A helical minibinder against an Enterobacter phospholipid-binding protein

The most distinctive residue of this site is a lysine, carried on a loop among glycines and alanine, in a surface made largely of loops. The target is a PBP-family phospholipid-binding protein from an unclassified Enterobacter, possibly just one domain of it, and the binder is an 84-residue miniprotein. All structures and binding changes described here come from computation, and none has been measured at the bench.

Target sequence: MFYGASVSASELFMLQSPAFADNALMEKKFAGNAKNNPNCTGENTSPALIWSNPPVNTKSFVLIMHDPEGAKGLGVTHLVAYNISPSATGIAANDLRDGKNFTGGKNTPGTTAWYGPCPPPGSGAHHYVFTLIATDVAPDLPEGLTRDELMAKLKGKALAAAGLIGRFGQ

Starting binder: VSEERIERFREAIKDLLENLYERIERGEDELEIAAMRVSPIMDEWEKNPELMREAVRRIERALKEFLDDEEIRRFLERLRELAR

Modelled complex:
């Protein structure tokens, strides 16, 4: 007799935020605040994130926030975070803004921390996709990797991924 | 480097950014990513305003795909003159 093990929702590698439900609108406070970008209308605070059930052999986490609708579909990466401790179960509010508890890679604007949503007014709510990757990569990667450079280092070493979508429009 | 030159350099970068965002608003969407890259360069430069030549080099790199644009060339020439 074979018993197939099923994975329940409580056993899945999952990413959530206490600040918004998956595919819900994010509050304006999370939007970017770049002084000389008129589309940045927020406070650039960053949400807390929580996750559960990572693979037991995880050596580090990677977190990317990417807007595939940015620049008319060319995509804008807002956050490239890596070397996150394998013992971490979340990221506190404003840690992504403040560069705490991760190594910063270069987002599309060329900064190394949370660059909040700045969608053009009237373009509809964009989908800001958070991807958490559990990796078999030691948490010693150098600062300043782009999203593509980071992905190249994860080839063959990504163990699992969990997603979360926050929307924002103005 | 005098405070007056620092102020003129600041205004020159602001004029560039205003031009870029006005053009983006009018539909020149190809400028959007480059404009997003110039903003943080200005913010970093404000922390060390004497480092004008470094700021110019970074702005030129951010705008490298648009060096044939007459308005952008004029803004870059003004920045280079002020950073001399």
């Amino acid at each position: 007799m074979f018993y197939g093990a099923s994975v329940s929702a409580s056993e899945l590698f999952m990413l959530q935020s206490p600040a918004f439900a998956d595919n819900a609108l994010m509050e304006k406070k999370f939007a970017g605040n770049a002084k000389n970008n008129p589309n940045c209308t927020g406070e650039n605070t960053s949400p807390a994130l929580i996750w559960s059930n990572p693979p037991v052999n995880t050596k580090s986490f990677v977190l990317i926030m990417h807007d595939p609708e940015g620049a008319k579909g060319l995509g804008v990466t807002h956050l490239v975070a890596y070397n996150i401790s394998p013992s971490a179960t979340g990221i506190a509010a404003n840690d992504l803004r403040d560069g705490k508890n991760f190594t910063g890679g270069k987002n599309t604007p060329g900064t190394t921390a949370w660059y909040g949503p700045c969608p053009p007014p009237g373009s509809g709510a964009h989908h800001y996709v958070f991807t958490l990757i559990a990796t078999d990569v030691a948490p010693d990667l150098p600062e300043g990797l782009t999203r593509d450079e980071l992905m190249a280092k994860l080839k063959g070493k990504a163990l699992a991924a969990a997603g979360l979508i926050g929307r924002f429009g103005q | 480097v005098s405070e007056e030159r620092i102020e003129r350099f600041r205004e020159a970068i602001k004029d560039l950014l205003e031009n870029l965002y006005e053009r983006i608003e009018r539909g020149e969407d190809e400028l959007e990513i480059a404009a997003m890259r110039v903003s943080p360069i200005m913010d970093e430069w404000e922390k060390n305003p004497e480092l004008m030549r470094e700021a110019v080099r970074r702005i030129e790199r951010a705008l490298k795909e648009f060096l044939d644009d007459e308005e952008i060339r004029r803004f870059l020439e003004r920045l280079r003159e002020l950073a001399r």

In the starting model, binder helix 1 rests Leu17 on target Asn36 and Tyr21 on target Asn37 and Pro38. Helix 2 supplies the rest, from Asp29, paired with that lysine, Lys72, to Pro40, which lies on target Thr111. Mutations always refer to the binder, and each design is compared with the working design, the best so far.

Design 1. After p.Lys14Met and p.Arg37Ala, the predicted affinity for the target is lower. Lys14 only grazes target Asn36, whereas Arg37 hydrogen-bonds to the backbone of target Thr108 and lies against Pro109. Alanine cannot make that bond, which is the likelier cost, although the variant cannot be placed reliably on the target.

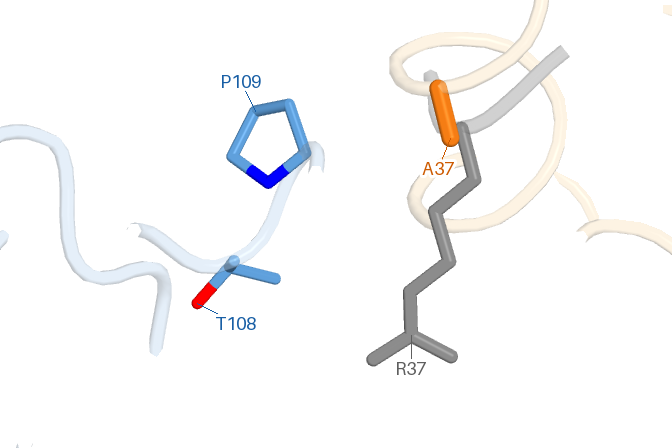
Position 37 in p.Arg37Ala beside target Thr108 and Pro109, with the old side chain gray, the new one orange and the target's residues blue. Throughout, dashed lines are the polar contacts of just the one model drawn; some don't hold up in repeat predictions, and the text doesn't count them.

Design 2. Once p.Met36Phe and p.Arg37Phe are adopted, the binder is predicted to hold the target far more loosely. Met36 fits against target Pro109 and Tyr115, next to the Arg37 hydrogen bond. Rigid rings offer neither methionine's flexibility nor arginine's donors, which may be why no dependable binding mode emerges.

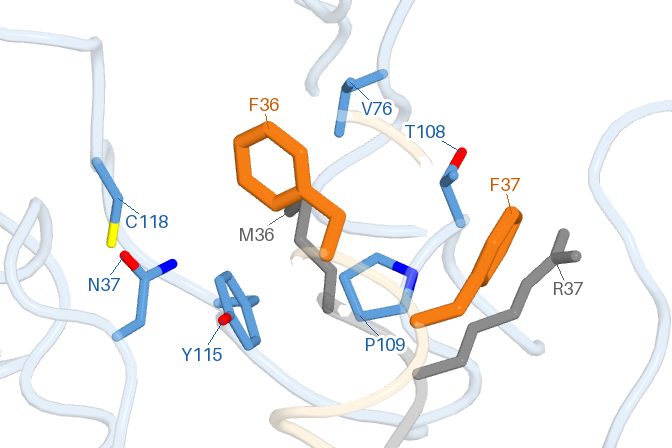
The p.Met36Phe and p.Arg37Phe mutations, with target Val76, Thr108, Pro109 and Tyr115.

Design 3. Assuming the binder acquires p.Ile33Leu and p.Met36Val, the complex is expected to be much less stable. Ile33 sits on target Ala71 and Thr108, and leucine redistributes that bulk, while valine probably falls short of Pro109 and Tyr115. The docking is uncertain, so neither explanation can be checked.

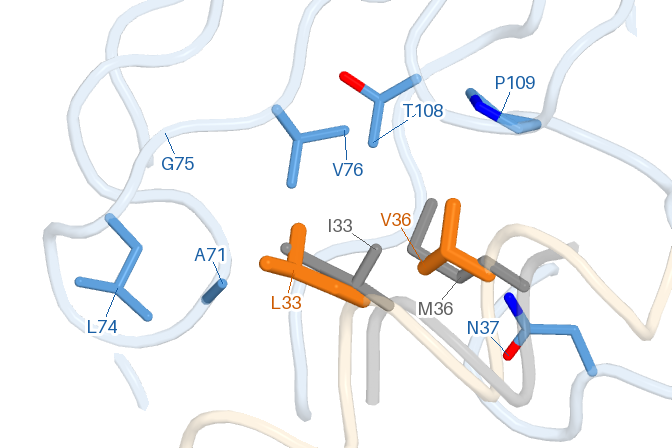
The p.Ile33Leu and p.Met36Val mutations, with target Ala71, Val76, Thr108 and Pro109.

Design 4. After p.Ile33Val and p.Ser39Leu, computed affinity drops sharply. Valine only trims the side chain facing target Ala71 and Thr108, but leucine puts a large hydrophobe where Ser39 skims target Asn36 and Asn37. I suspect crowding of that polar loop, though there is no trustworthy complex to inspect.

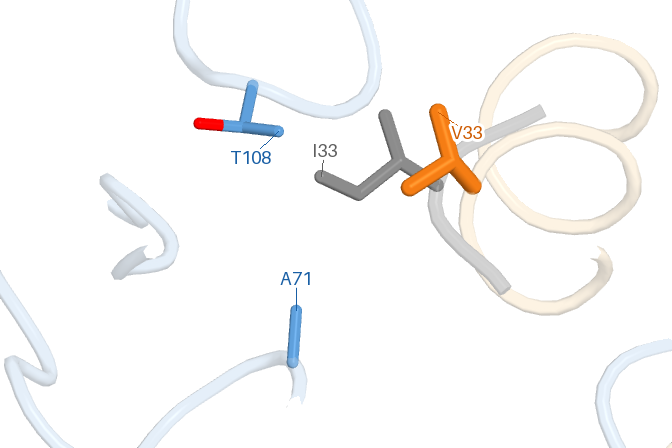
The p.Ile33Val variant overlaid on the earlier design's pose, with target Ala71 and Thr108.

Design 5. With p.Met36Trp and p.Pro40Phe in place, the binder is predicted to bind more loosely. Large aromatics replace both the methionine on target Pro109 and Tyr115 and the proline on Thr111. The model finds no convincing placement, and either ring could be responsible.

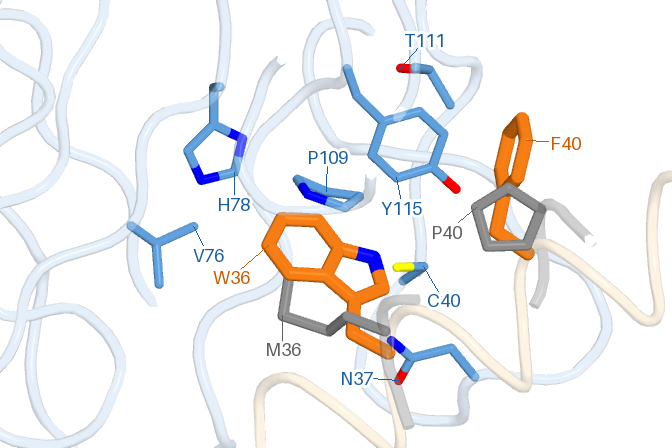
The p.Met36Trp and p.Pro40Phe mutations, with target Val76, His78, Pro109, Thr111 and Tyr115.

Design 6. Given p.Lys14Arg and p.Asp29Asn, the complex should be much less stable, according to the prediction. Position 14, at the fringe near target Asn36, stays positive, while asparagine gives up the salt bridge to target Lys72 without adding reach. That is a plausible cost, but the variant's position is unresolved.

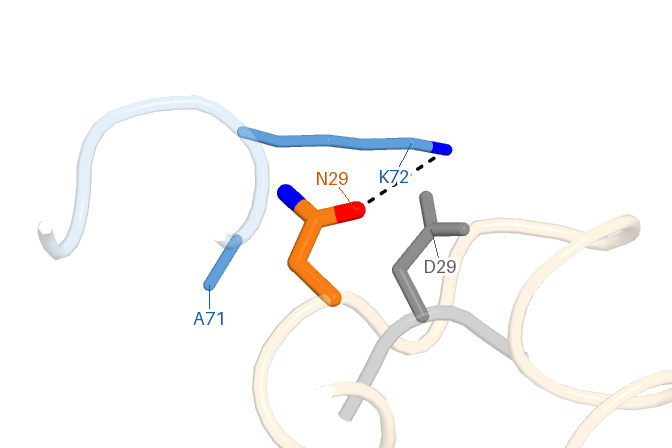
The p.Asp29Asn mutation beside target Ala71 and Lys72.

Design 7. After p.Tyr21Phe and p.Glu32Asn, the modelled affinity is lower. Phenylalanine lacks the hydroxyl with which Tyr21 bonds to target Asn37, and asparagine shortens a side chain that just reaches target Ala71 and Pro120. Both could matter, and the docking is too doubtful to separate them.

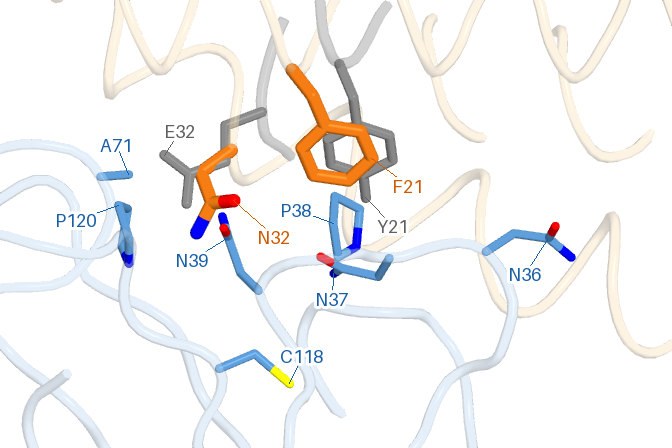
The p.Tyr21Phe and p.Glu32Asn mutations, with target Asn37, Pro38, Ala71 and Pro120.

Design 8. Once p.Asp29Gln and p.Arg37Leu are introduced, predicted binding is far looser. The charge pairing with target Lys72 and the hydrogen bond to the Thr108 backbone are both forfeited, presumably without enough in return. No well-defined complex results, and the starting binder remains the working design.

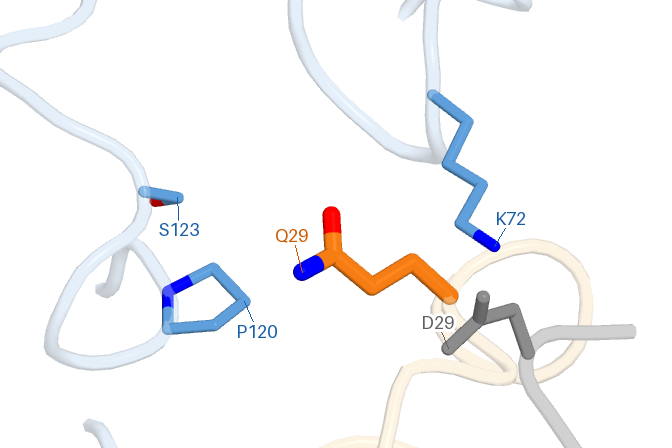
The p.Asp29Gln mutation, with target Lys72, Pro120 and Ser123.

Design 9. Assuming the binder acquires p.Asp29Met and p.Pro40Phe, the complex is predicted to be much more stable. Met29 loses the salt bridge but lies along target Lys72 and reaches Pro120, while Phe40 covers target Gly110 as well as Thr111. Glycine has no side chain, so its backbone is a natural resting place for a ring. Binder Glu30 now pairs with Lys72, the Gly27 backbone hydrogen-bonds to it, and Glu32 bonds to the backbone of target Ala71. Neither mutation can be credited alone, but in hindsight Trp36 looks the likelier problem in design 5. This becomes the working design.

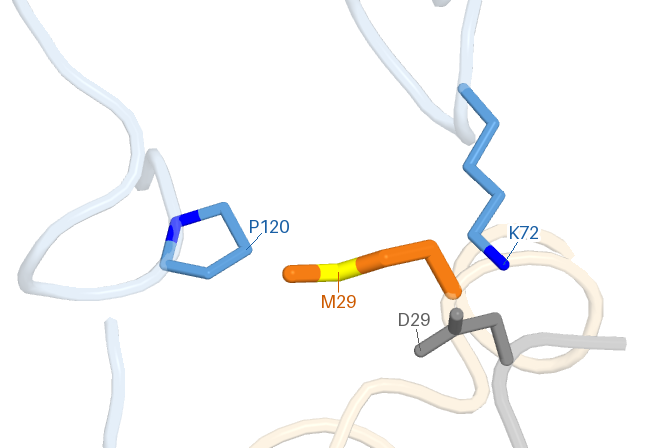
The p.Asp29Met mutation beside target Lys72 and Pro120.

Design 10. After p.Glu32Asp and p.Arg37Ala, the predicted affinity is much lower. Both residues hydrogen-bond to target backbone, Glu32 at Ala71 and Arg37 at Thr108. Aspartate may be too short and alanine has no side-chain donor, which would account for the variant failing to settle on the site.

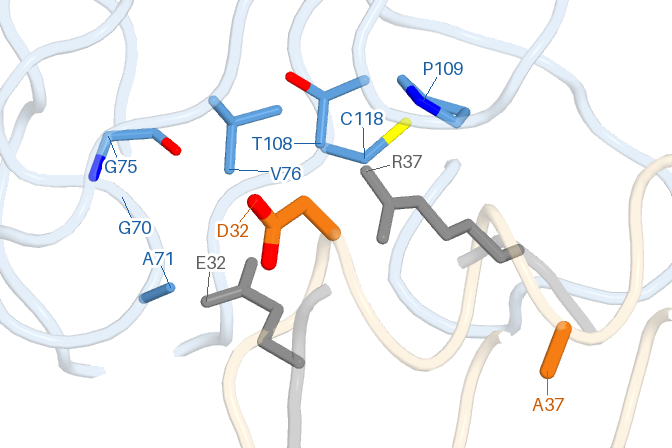
The p.Glu32Asp and p.Arg37Ala variant overlaid on the earlier design's pose, with target Ala71, Thr108 and Pro109.

Design 11. Once p.Met29Glu and p.Leu51Lys are adopted, the binder is expected to bind more tightly. Glu29 keeps methionine's packing on target Lys72 and Pro120, suggesting that reach matters here. Its charge may suit the lysine, though no salt bridge appears. Loop position 51 has no persistent target contact before or after, and the new salt bridge from binder Glu46 to target Lys35 has no obvious link to either mutation. Both are carried forward.

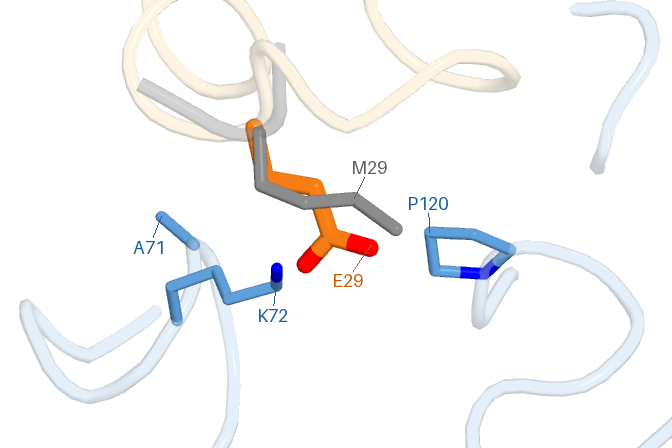
The p.Met29Glu mutation, with target Ala71, Lys72 and Pro120.

Design 12. If the binder takes on p.Tyr21Phe and p.Glu46Ala, the modelled complex is much less stable. Phe21 still lies on target Asn37 and Pro38 but makes no hydrogen bond, and Ala46 loses the salt bridge to target Lys35. Binder Ser39 also loses its bond to the Asn37 backbone. Ring packing alone seems insufficient to hold this polar loop.

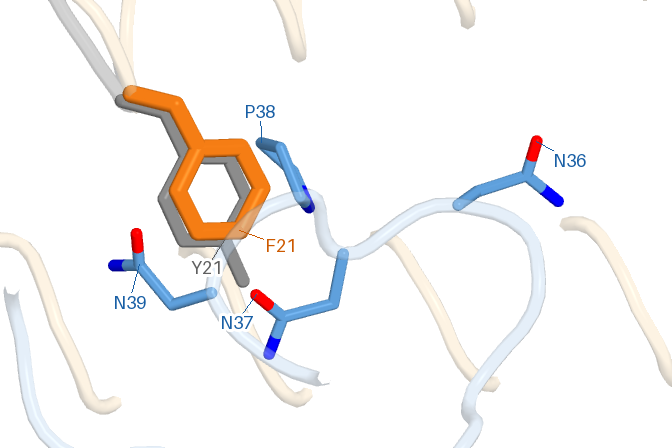
The p.Tyr21Phe mutation beside target Asn36, Asn37, Pro38 and Asn39.

Design 13. After p.Phe40Tyr and p.Glu46Gly, the computed affinity is lower. Tyr40 covers target Gly110 and Thr111 just as phenylalanine does, so suspicion falls on Gly46, which abandons target Lys35 and is also a poor helix former.

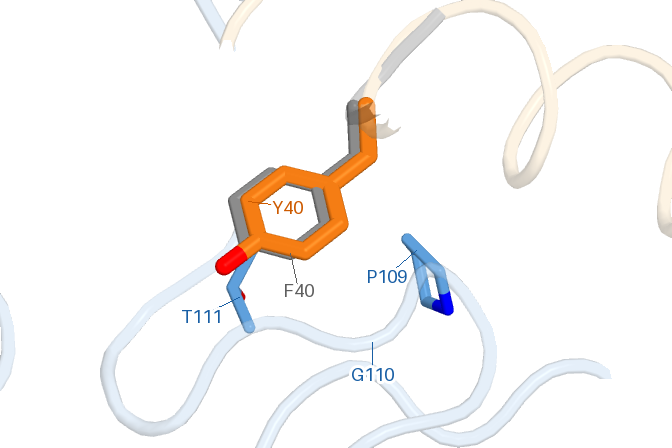
The p.Phe40Tyr mutation, with target Pro109, Gly110 and Thr111.

Design 14. With p.Tyr21Val and p.Phe40Trp adopted, predicted binding is far looser. Valine removes both the ring and the hydroxyl that engage target Asn37 and Pro38, and tryptophan may be too broad for Gly110 and Thr111. The placement is unreliable, so the blame cannot be divided.

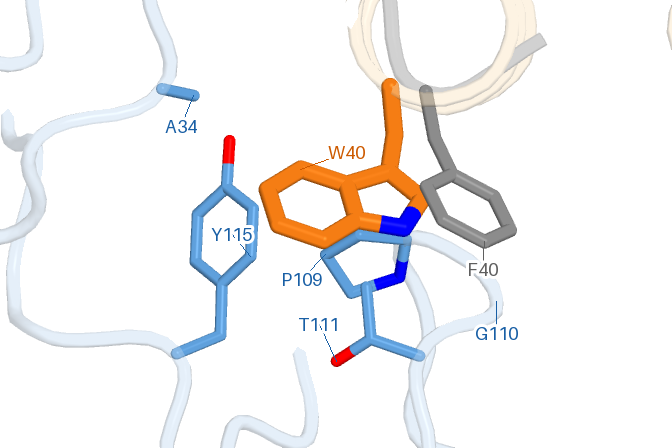
The p.Phe40Trp mutation, with target Pro109, Gly110, Thr111 and Tyr115.

Design 15. Assuming the binder acquires p.Ile33Arg and p.Glu46Arg, the complex is expected to be much less stable. Arg33 brings a long, charged side chain to the close contact with target Ala71 and Thr108, and Arg46 puts a positive charge opposite target Lys35. Crowding and repulsion are reasonable guesses, as no credible docking is found.

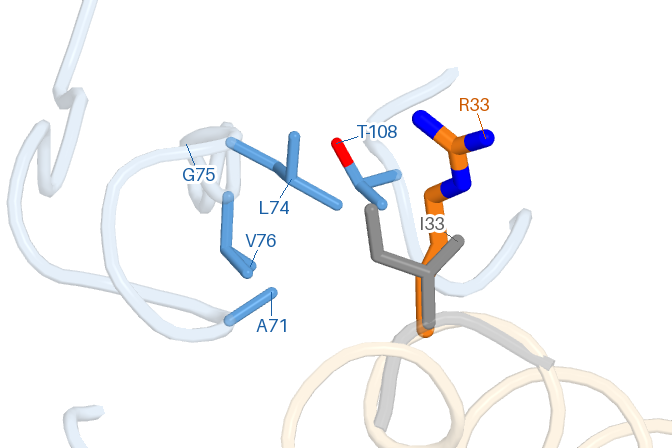
The p.Ile33Arg variant overlaid on the earlier design's pose, with target Ala71, Gly75, Val76 and Thr108.

Design 16. After p.Glu18Asp and p.Ile33Ser, the predicted affinity is higher. Position 18 makes no lasting target contact with either acid. Ser33 trades isoleucine's packing on target Ala71 and Thr108 for light contact with those residues and with Gly75 and Val76. A small side chain may let the helix seat more comfortably, but the contacts alone do not explain the gain. Both mutations join the working design.

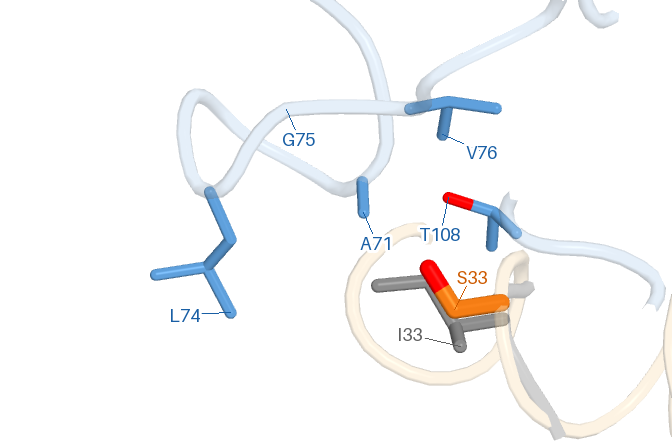
The p.Ile33Ser mutation, with target Ala71, Gly75, Val76 and Thr108.

Design 17. Once p.Ile24Leu and p.Glu46Ile are adopted, the binder is predicted to bind far more loosely. Leu24 leaves target Pro120, where isoleucine sits, and only brushes Asn39. Ile46 swaps the Lys35 salt bridge for a glancing contact with target Asn36. Binder Gly27 also loses its bond to Lys72 and Glu29 comes off Pro120, so both ends of the interface appear to loosen.

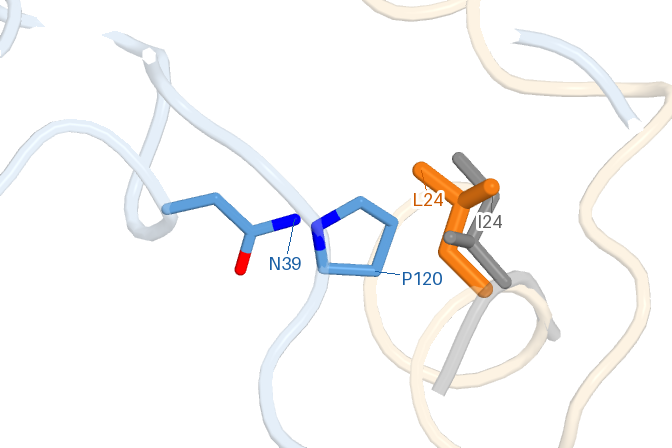
The p.Ile24Leu mutation, with target Asn39 and Pro120.

The best overall is design 16, which differs from the start by p.Glu18Asp, p.Asp29Glu, p.Ile33Ser, p.Pro40Phe and p.Leu51Lys. Its interface is modelled with confidence, and its predicted binding is much stronger than the starting binder's.

Final binder: VSEERIERFREAIKDLLDNLYERIERGEEELESAAMRVSFIMDEWEKNPEKMREAVRRIERALKEFLDDEEIRRFLERLRELAR

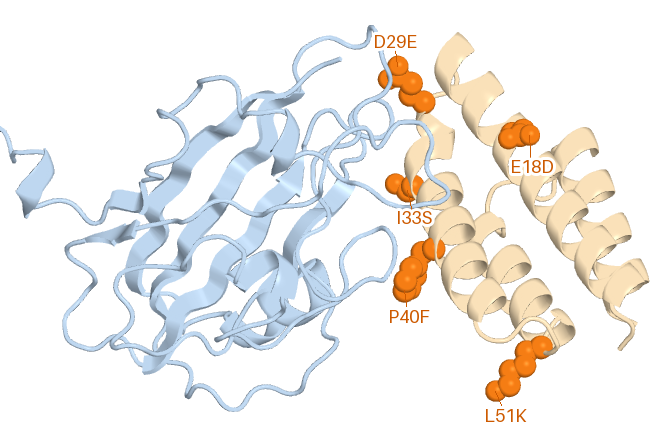
The whole final complex, with the target pale blue, the binder pale orange and the side chains that differ from the start as orange spheres.

The predictions favor a binder that engages several target loops at once, mostly through helix 2, though paired mutations make each individual preference an inference. Around target Lys72, Ala71 and Pro120, they favor a long side chain at binder position 29, glutamate or methionine, supported by Ile24 on Pro120, the Gly27 backbone and Glu30 on Lys72, and Glu32 bonding to the Ala71 backbone. In the middle, they favor a small serine at 33, flexible Met36 against target Val76, Pro109 and Tyr115, Arg37 bonding to the Thr108 backbone, and phenylalanine at 40 over Gly110 and Thr111. The target loop from Lys35 to Pro38 appears to want mainly polar partners: Tyr21 with its hydroxyl, Ser39 and Asp43 for hydrogen bonds, and Glu46 for Lys35, with Met42 packing on Asn36.

The changes to avoid, on these predictions, are arginine at 33, aromatic or branched replacements for Met36, a bulky hydrophobe at 39, shortening Glu32, and any loss of the Tyr21 hydroxyl, the Arg37 side chain or the negative charge at 46.